# Designing a minibinder against the SMG5 PINc domain

The target is the PINc domain of human nonsense-mediated mRNA decay factor SMG5.

Target sequence: RQLATSGRFIVIIPRTVIDGLDLLKKEHPGARDGIRYLEAEFKKGNRYIRCQKEVGKSFERHKLKRQDADAWTLYKILDSCKQLTLAQGAGEEDPSGMVTIITGLPLDNPSVLSGPMQAALQAA

Starting binder: MKKNFSRIEIKSIKKGKKPEVELRGEGKSKNTYIFFFPSSKDDDDDKEERIAILDALFYIIKKFFN

Modelled complex:
């Protein structure tokens, strides 16, 4: 049943999310099944589910502060989302391109967010 | 000066809650990109947030791809 996938949703999963899920599989059997499902979809070449391998390796080697690394990762994701909607040329076809970012960050409680993280969120 | 034409929504999820993703295609099959951002370096809370993100991810996948 992929009727809703006929051009409406593209799910992009950052490598960092996959790495975090891999850590969870040791304690959460459902995570293992979920990872297997995602890998099968990636192998099938599902163009609506993609793993994005953009940032995790080389940037982390810059050895920024941990909070800075998280903010940088979010900034890169946001920048990719902006460029994706702009680079599609959707302005002619559909200027209403939408990106939804799902996060575990407590957006309602900014006191737990570092300054760089708050700046990245505000740039969104 | 270019305007930002993209619509970027950031939704925070909590453990035990389901994300609500709306279909906003407007008749044109426009892309909705869903990214998951892991929270950093909490202790047990970090694990709970990752579980909540996992649940949200598969809920959305099942809803729209299966």
């Amino acid at each position: 049943r992929q009727l809703a996938t006929s051009g409406r949703f593209i799910v992009i999963i950052p490598r960092t999310v996959i790495d975090g899920l891999d850590l969870l599989k040791k304690e959460h059997p459902g995570a293992r099944d979920g990872i297997r499902y995602l890998e099968a979809e990636f192998k099938k070449g599902n163009r609506y589910i993609r793993c994005q391998k953009e940032v995790g390796k080389s940037f982390e080697r810059h050895k920024l502060k941990r909070q800075d690394a998280d903010a940088w990762t979010l900034y890169k994701i946001l920048d990719s989302c902006k460029q994706l909607t702009l680079a599609q040329g959707a302005g002619e076809e559909d200027p209403s391109g939408m990106v939804t970012i799902i996060t575990g960050l407590p957006l309602d409680n900014p006191s737990v967010l570092s300054g760089p993280m708050q700046a990245a969120l505000q740039a969104a | 000066m270019k305007k930002n034409f993209s619509r970027i929504e950031i939704k925070s999820i909590k453990k035990g809650k389901k994300p609500e993703v709306e279909l906003r295609g407007e008749g044109k099959s426009k892309n909705t990109y869903i990214f998951f951002f892991p929270s950093s370096k909490d202790d047990d809370d970090d694990k709970e947030e990752r579980i909540a993100i996992l649940d949200a991810l598969f809920y959305i996948i099942k809803k729209f791809f299966n």

All structures and outcomes here are a structural model's predictions, unverified by experiment.

## 1. F5->W/S12->I/T32->M/I34->L

These mutations alter binder F5 in a loop, S12 in the first strand, and T32 and I34 in the second. The starting design cannot be placed reliably on the target, so their contacts are unknown. Next to that design, the variant is predicted to bind worse. It also lacks a reliable placement, leaving no contacts to explain the result. The start remains the working design.

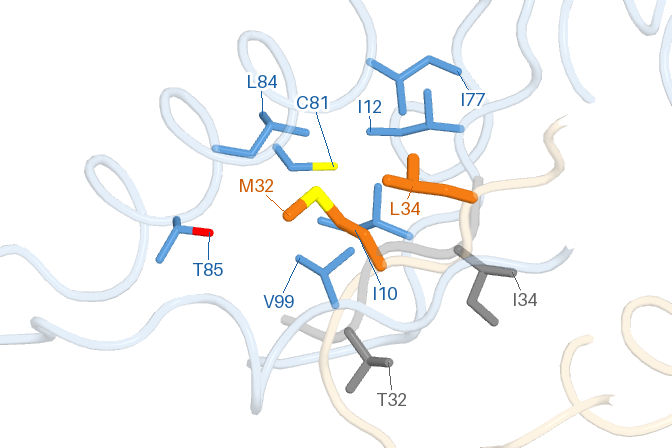
I34->L and T32->M near target I10, I12 and L84, with old side chains gray, new ones orange and target residues blue. The close-ups each come from a single predicted structure, whose polar contacts are dashed; a bond that most other predictions lack is treated as absent in the text.

## 2. F64->Y

Binder F64, near the end of the helix, has no assignable contacts. As a result of F64->Y, predicted affinity increases slightly. The binder now takes a defined position, with Y64 against target F9. Tyrosine keeps the aromatic ring and adds a hydroxyl, which may suit a partly exposed site. The mutation is kept.

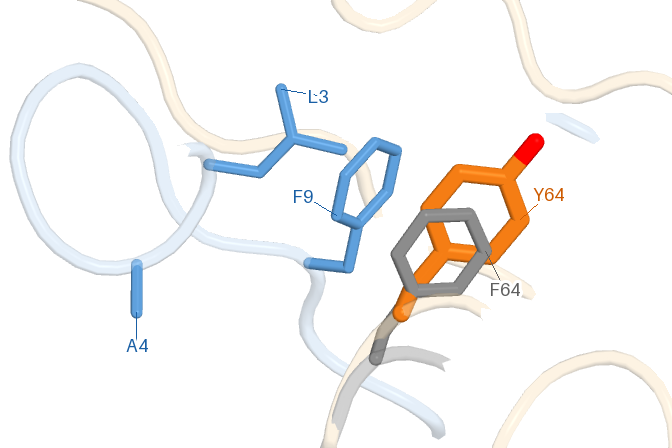
F64->Y beside target L3, A4 and F9.

## 3. K11->S/R50->H/Y64->R/F65->Y

In the first strand, binder K11 touches target T100 and forms backbone hydrogen bonds with I101 and T103. In the helix, R50 meets target G20, Y64 meets target F9, and F65 rests on target F9, V11 and Y48. Following these mutations, the complex shows impaired binding in the model. Its arrangement becomes uncertain again. Putting charged arginine beside target F9 may contribute, but the four effects cannot be separated. The candidate is dropped.

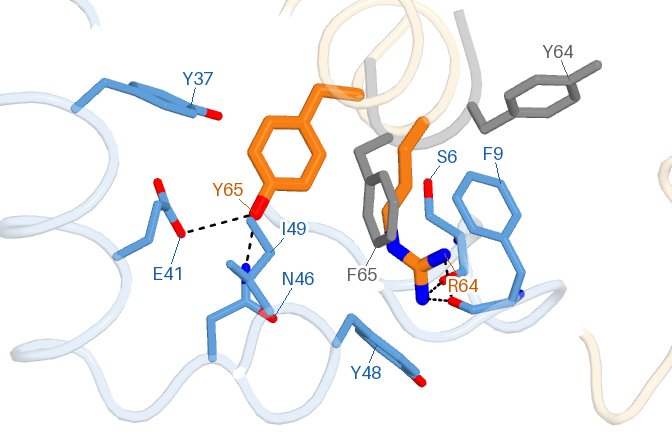
F65->Y and Y64->R with target F9, Y37, Y48 and I49.

## 4. I13->V/S40->L

Binder I13, in the first strand, lies against target I102 and pairs with the backbone of T103. Loop residue S40 only grazes target D70. Predicted affinity after the two mutations is improved. V13 keeps the same contacts, while L40 leans on target D70 and T73. Binder I8, F35 and I53 gain nonpolar contacts, although binder K14 loses its salt bridge to target D108. Leucine's longer reach is a plausible but unisolated cause. Both mutations enter the working design.

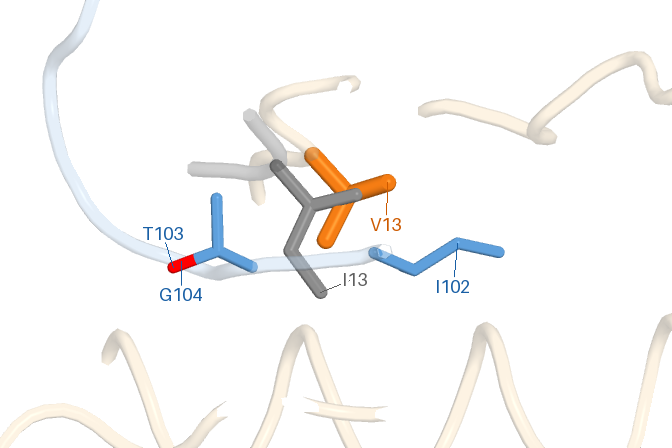
I13->V alongside target I102, T103 and G104.

## 5. F65->L

Binder F65 covers a hydrophobic patch made by target F9, V11, Y48 and I49. Once F65->L is in the sequence, affinity is expected to be about the same. Leucine reaches those same residues, which suggests that the patch accepts nonpolar bulk without requiring a ring. The working design retains F65.

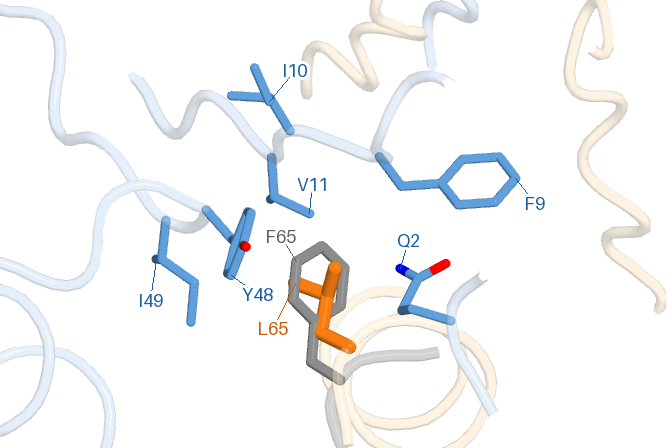
F65->L among target F9, V11, Y48 and I49.

## 6. E9->M/P38->S/L40->K/I53->N

Binder E9, in the first strand, touches target M98 and pairs with the backbones of V99 and I101. P38 in the second strand meets target T16 and V17, loop residue L40 meets target D70 and T73, and helical I53 meets target I102 and T103. Next to the working design, this variant is predicted to bind worse. No dependable arrangement emerges. Making positions 38, 40 and 53 polar together probably costs packing, though no single mutation can be blamed. None is kept.

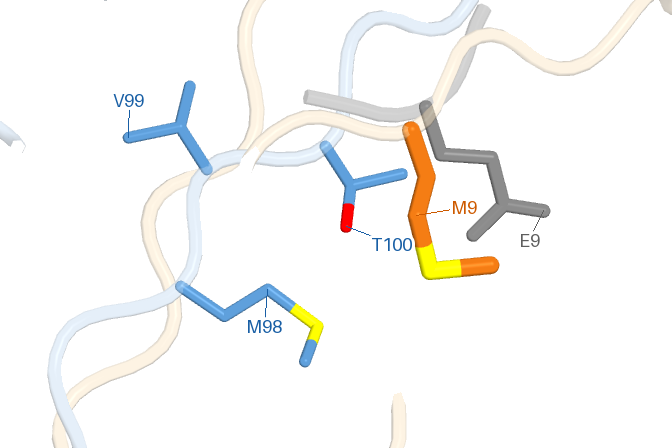
E9->M next to target M98, V99 and T100.

## 7. R24->F/I34->T/P38->V/L54->W

Binder loop residue R24 touches target M98. I34 sits among target F9, V11 and I102 while pairing with the backbones of target I10 and I12. P38 meets target T16 and V17, and helical L54 meets target L21, H28 and A31. As a result of these mutations, computed affinity decreases sharply, and the binder's placement becomes unreliable. Smaller, polar threonine may suit the hydrophobic site of I34 poorly, and tryptophan may crowd position 54. Neither is tested alone, and the candidate is discarded.

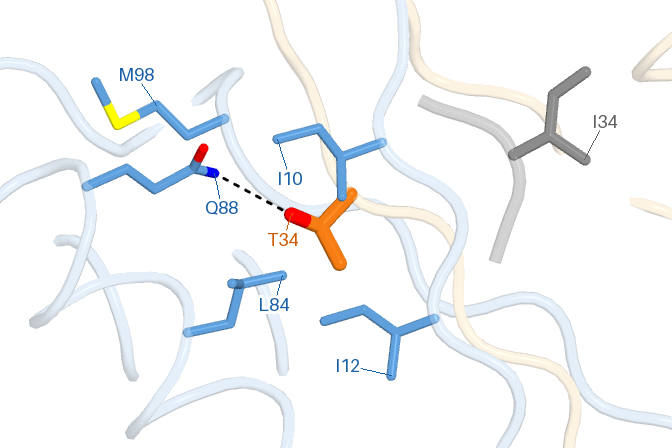
I34->T with target I10, I12, L84, Q88 and M98, with the old binder overlaid on the new pose.

## 8. R7->P

Binder R7, just before the first strand, touches target P95 and bonds to the backbone of V99. Following R7->P, the modelled complex shows slightly improved binding. Proline keeps those contacts, reaches target T85, and adds backbone contacts with target G97 and M98. Its ring restricts the chain, which may prepare the strand for pairing. P7 is carried forward.

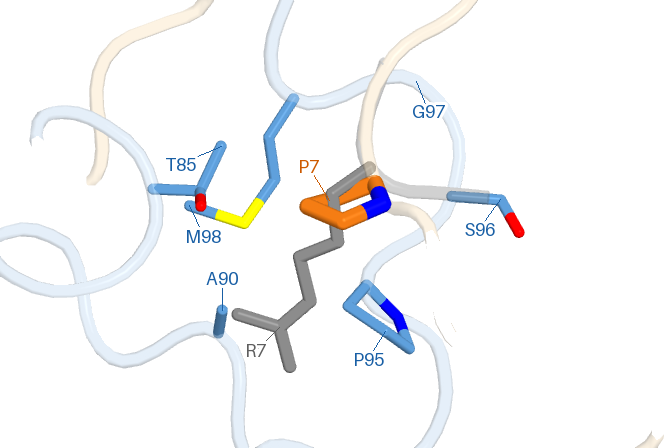
R7->P with target T85, P95, G97 and M98.

## 9. E9->Q/K11->Q/P38->M/E49->Q

Binder E9 and K11 pair with the target backbone along V99, I101 and T103, and K11 also touches target T100. P38 now rests on target V17 and I77, and helical E49 on target G104. Predicted affinity after these mutations is improved.

Q9 and Q11 preserve the strand pairing, Q9 adds contact with target G97, and Q49 stays on target G104. M38 gives up target I77 but spans V17, G20 and L21. Flexible methionine may fill this nonpolar surface better than proline, although the glutamines, each removing a charge, could also contribute. All four are kept.

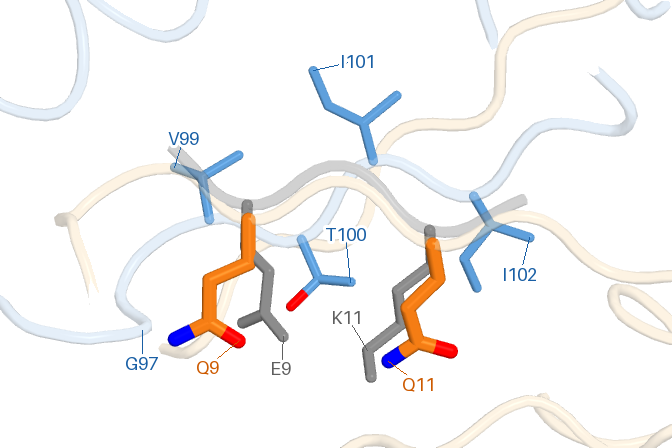
K11->Q and E9->Q along target G97, V99, T100 and I101.

## 10. I8->Y/Q9->V/S12->L/F65->W

In the first strand, binder I8 nestles among target C81, K82, T85 and I101, and Q9 touches target G97. S12 hydrogen-bonds to the backbone of target L105 and touches L107. F65 occupies its hydrophobic patch. With these mutations in place, affinity is expected to be lower.

Y8 loses target T85 and I101, V9 keeps only its backbone pairing, and L12 trades its hydrogen bond for packing. W65 leaves target F9 and V11 for Y37, E41 and N46. The larger side chains may fit their sites less well, but their individual costs are unknown. The working design stands.

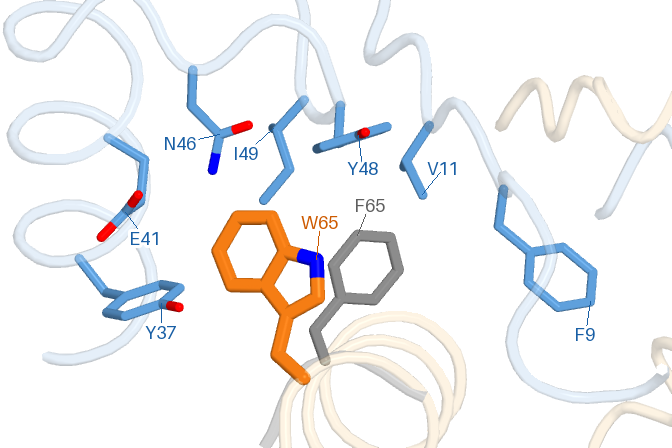
F65->W amid target F9, V11, Y37, E41, N46 and Y48.

## 11. G25->Q/F35->I/I61->L/F65->I

Binder G25, in a loop, has no lasting contact. F35, in the second strand, sits among target I12, I77, C81, L84, V99 and I101. Helical I61 touches target Y37, and F65 covers the patch around target F9. Next to the working design, this variant is predicted to bind about equally well.

I35 keeps its backbone pairing and gains target P14 while losing L84 and V99. L61 adds target V11 and I49, I65 holds the same patch, and Q25 reaches target Q2. These hydrophobic exchanges seem tolerated, though gains could be masking losses. They are not adopted.

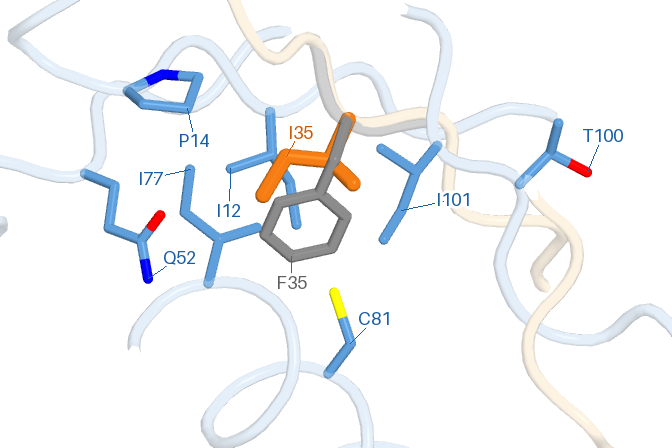
F35->I surrounded by target I12, P14, I77, C81 and I101.

## 12. S12->N/V21->F/Y33->N/F37->Q

Binder S12 bonds to target L105, and loop residue V21 touches target F9. In the second strand, Y33 lies against target I10, L84, Q88 and V99, while F37 is enclosed by target D70, T73, L74, I77, T103, L105 and M117. As a result of these mutations, predicted affinity falls steeply.

N12 still bonds to target L105, and F21 still meets target F9. N33 and Q37 continue to make backbone bonds, but their packing shrinks to target I12 and L74, respectively. Replacing two well-packed rings with polar amides is the likeliest cause, and suggests that strand pairing alone is insufficient. The candidate is dropped.

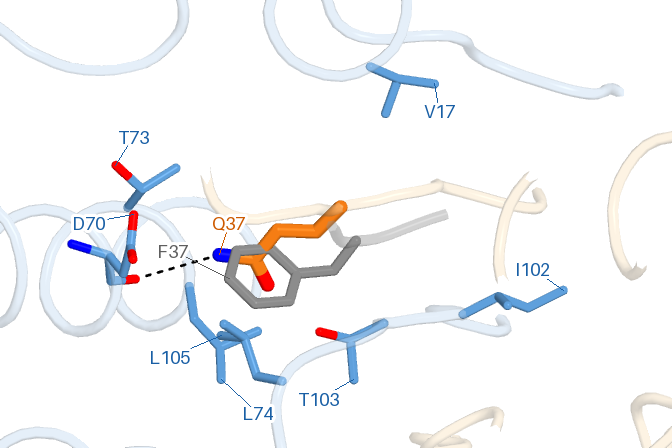
F37->Q with target D70, T73, L74, T103 and L105.

## 13. K3->I

Binder K3, in the N-terminal loop, makes no consistent contact. Once K3->I is present, expected affinity is essentially unchanged. I3 reaches target L107, but binder S6 loses its backbone bond to target G97, so the changes may cancel. The working design keeps K3.

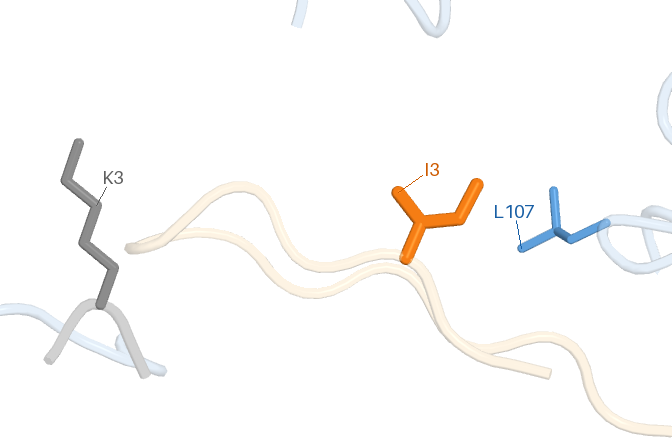
K3->I near target L107, with the old binder overlaid on the new pose.

## 14. M1->Q/F5->N/S6->G/D43->S

All four positions lie in binder loops. M1 and D43 have no steady partners, while F5 and S6 make backbone hydrogen bonds to target S96 and G97, respectively. Computed affinity after these mutations is improved.

N5 and G6 keep those bonds, Q1 just brushes target L107, and S43 stays free. Binder K41 gains contact with target D70. These small differences do not clearly explain the gain, though glycine might ease the loop's conformation. All four mutations are kept.

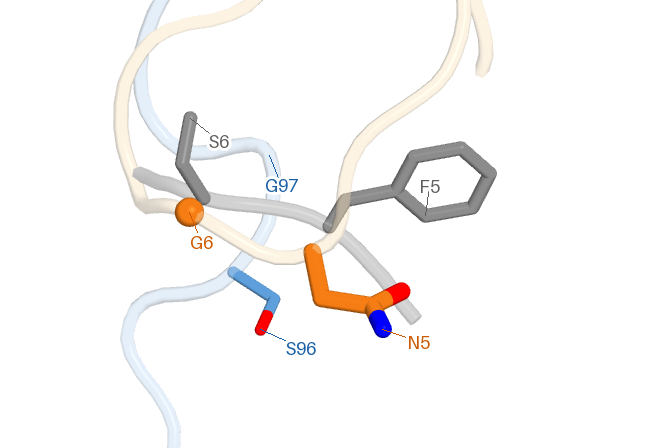
S6->G and F5->N beside target S96 and G97.

## The resulting design

The best design combines candidates 2, 4, 8, 9 and 14. It is predicted to bind far better than the start, with moderate confidence in the modelled interface.

Final binder: QKKNNGPIQIQSVKKGKKPEVELRGEGKSKNTYIFFFMSLKDSDDDKEQRIAILDALFYIIKKYFN

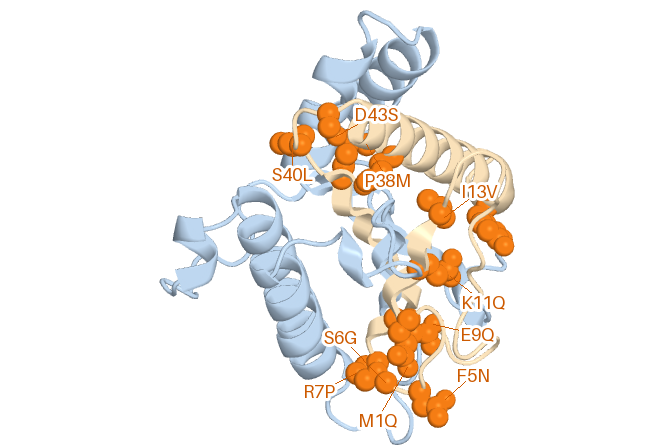
The whole final complex, with the target pale blue, the binder pale orange, and side chains that differ from the start as orange spheres.

## What this target wants from a binder

The predictions favor two binder strands that pair with the target's backbone. Binder positions 9, 11 and 13 run along target V99 to T103, while positions 32 to 37 lie between target segments R8 to I12 and M98 to T103. The second strand also appears to need hydrophobic side chains: rings at 33 and 37, and nonpolar bulk at 34 and 35.

Proline at binder position 7 and tyrosine at 64 each bring a slight predicted gain. Position 65 accepts phenylalanine or leucine, and probably isoleucine. Binder Q9, Q11, V13, M38, L40 and Q49, like the loop residues Q1, N5, G6 and S43, are supported only as members of groups.

The predictions disfavor combinations that put polar residues at packed binder positions 33, 34, 37 and 53, or bulkier ones at 8, 12, 54 and 65, although none of those penalties is isolated.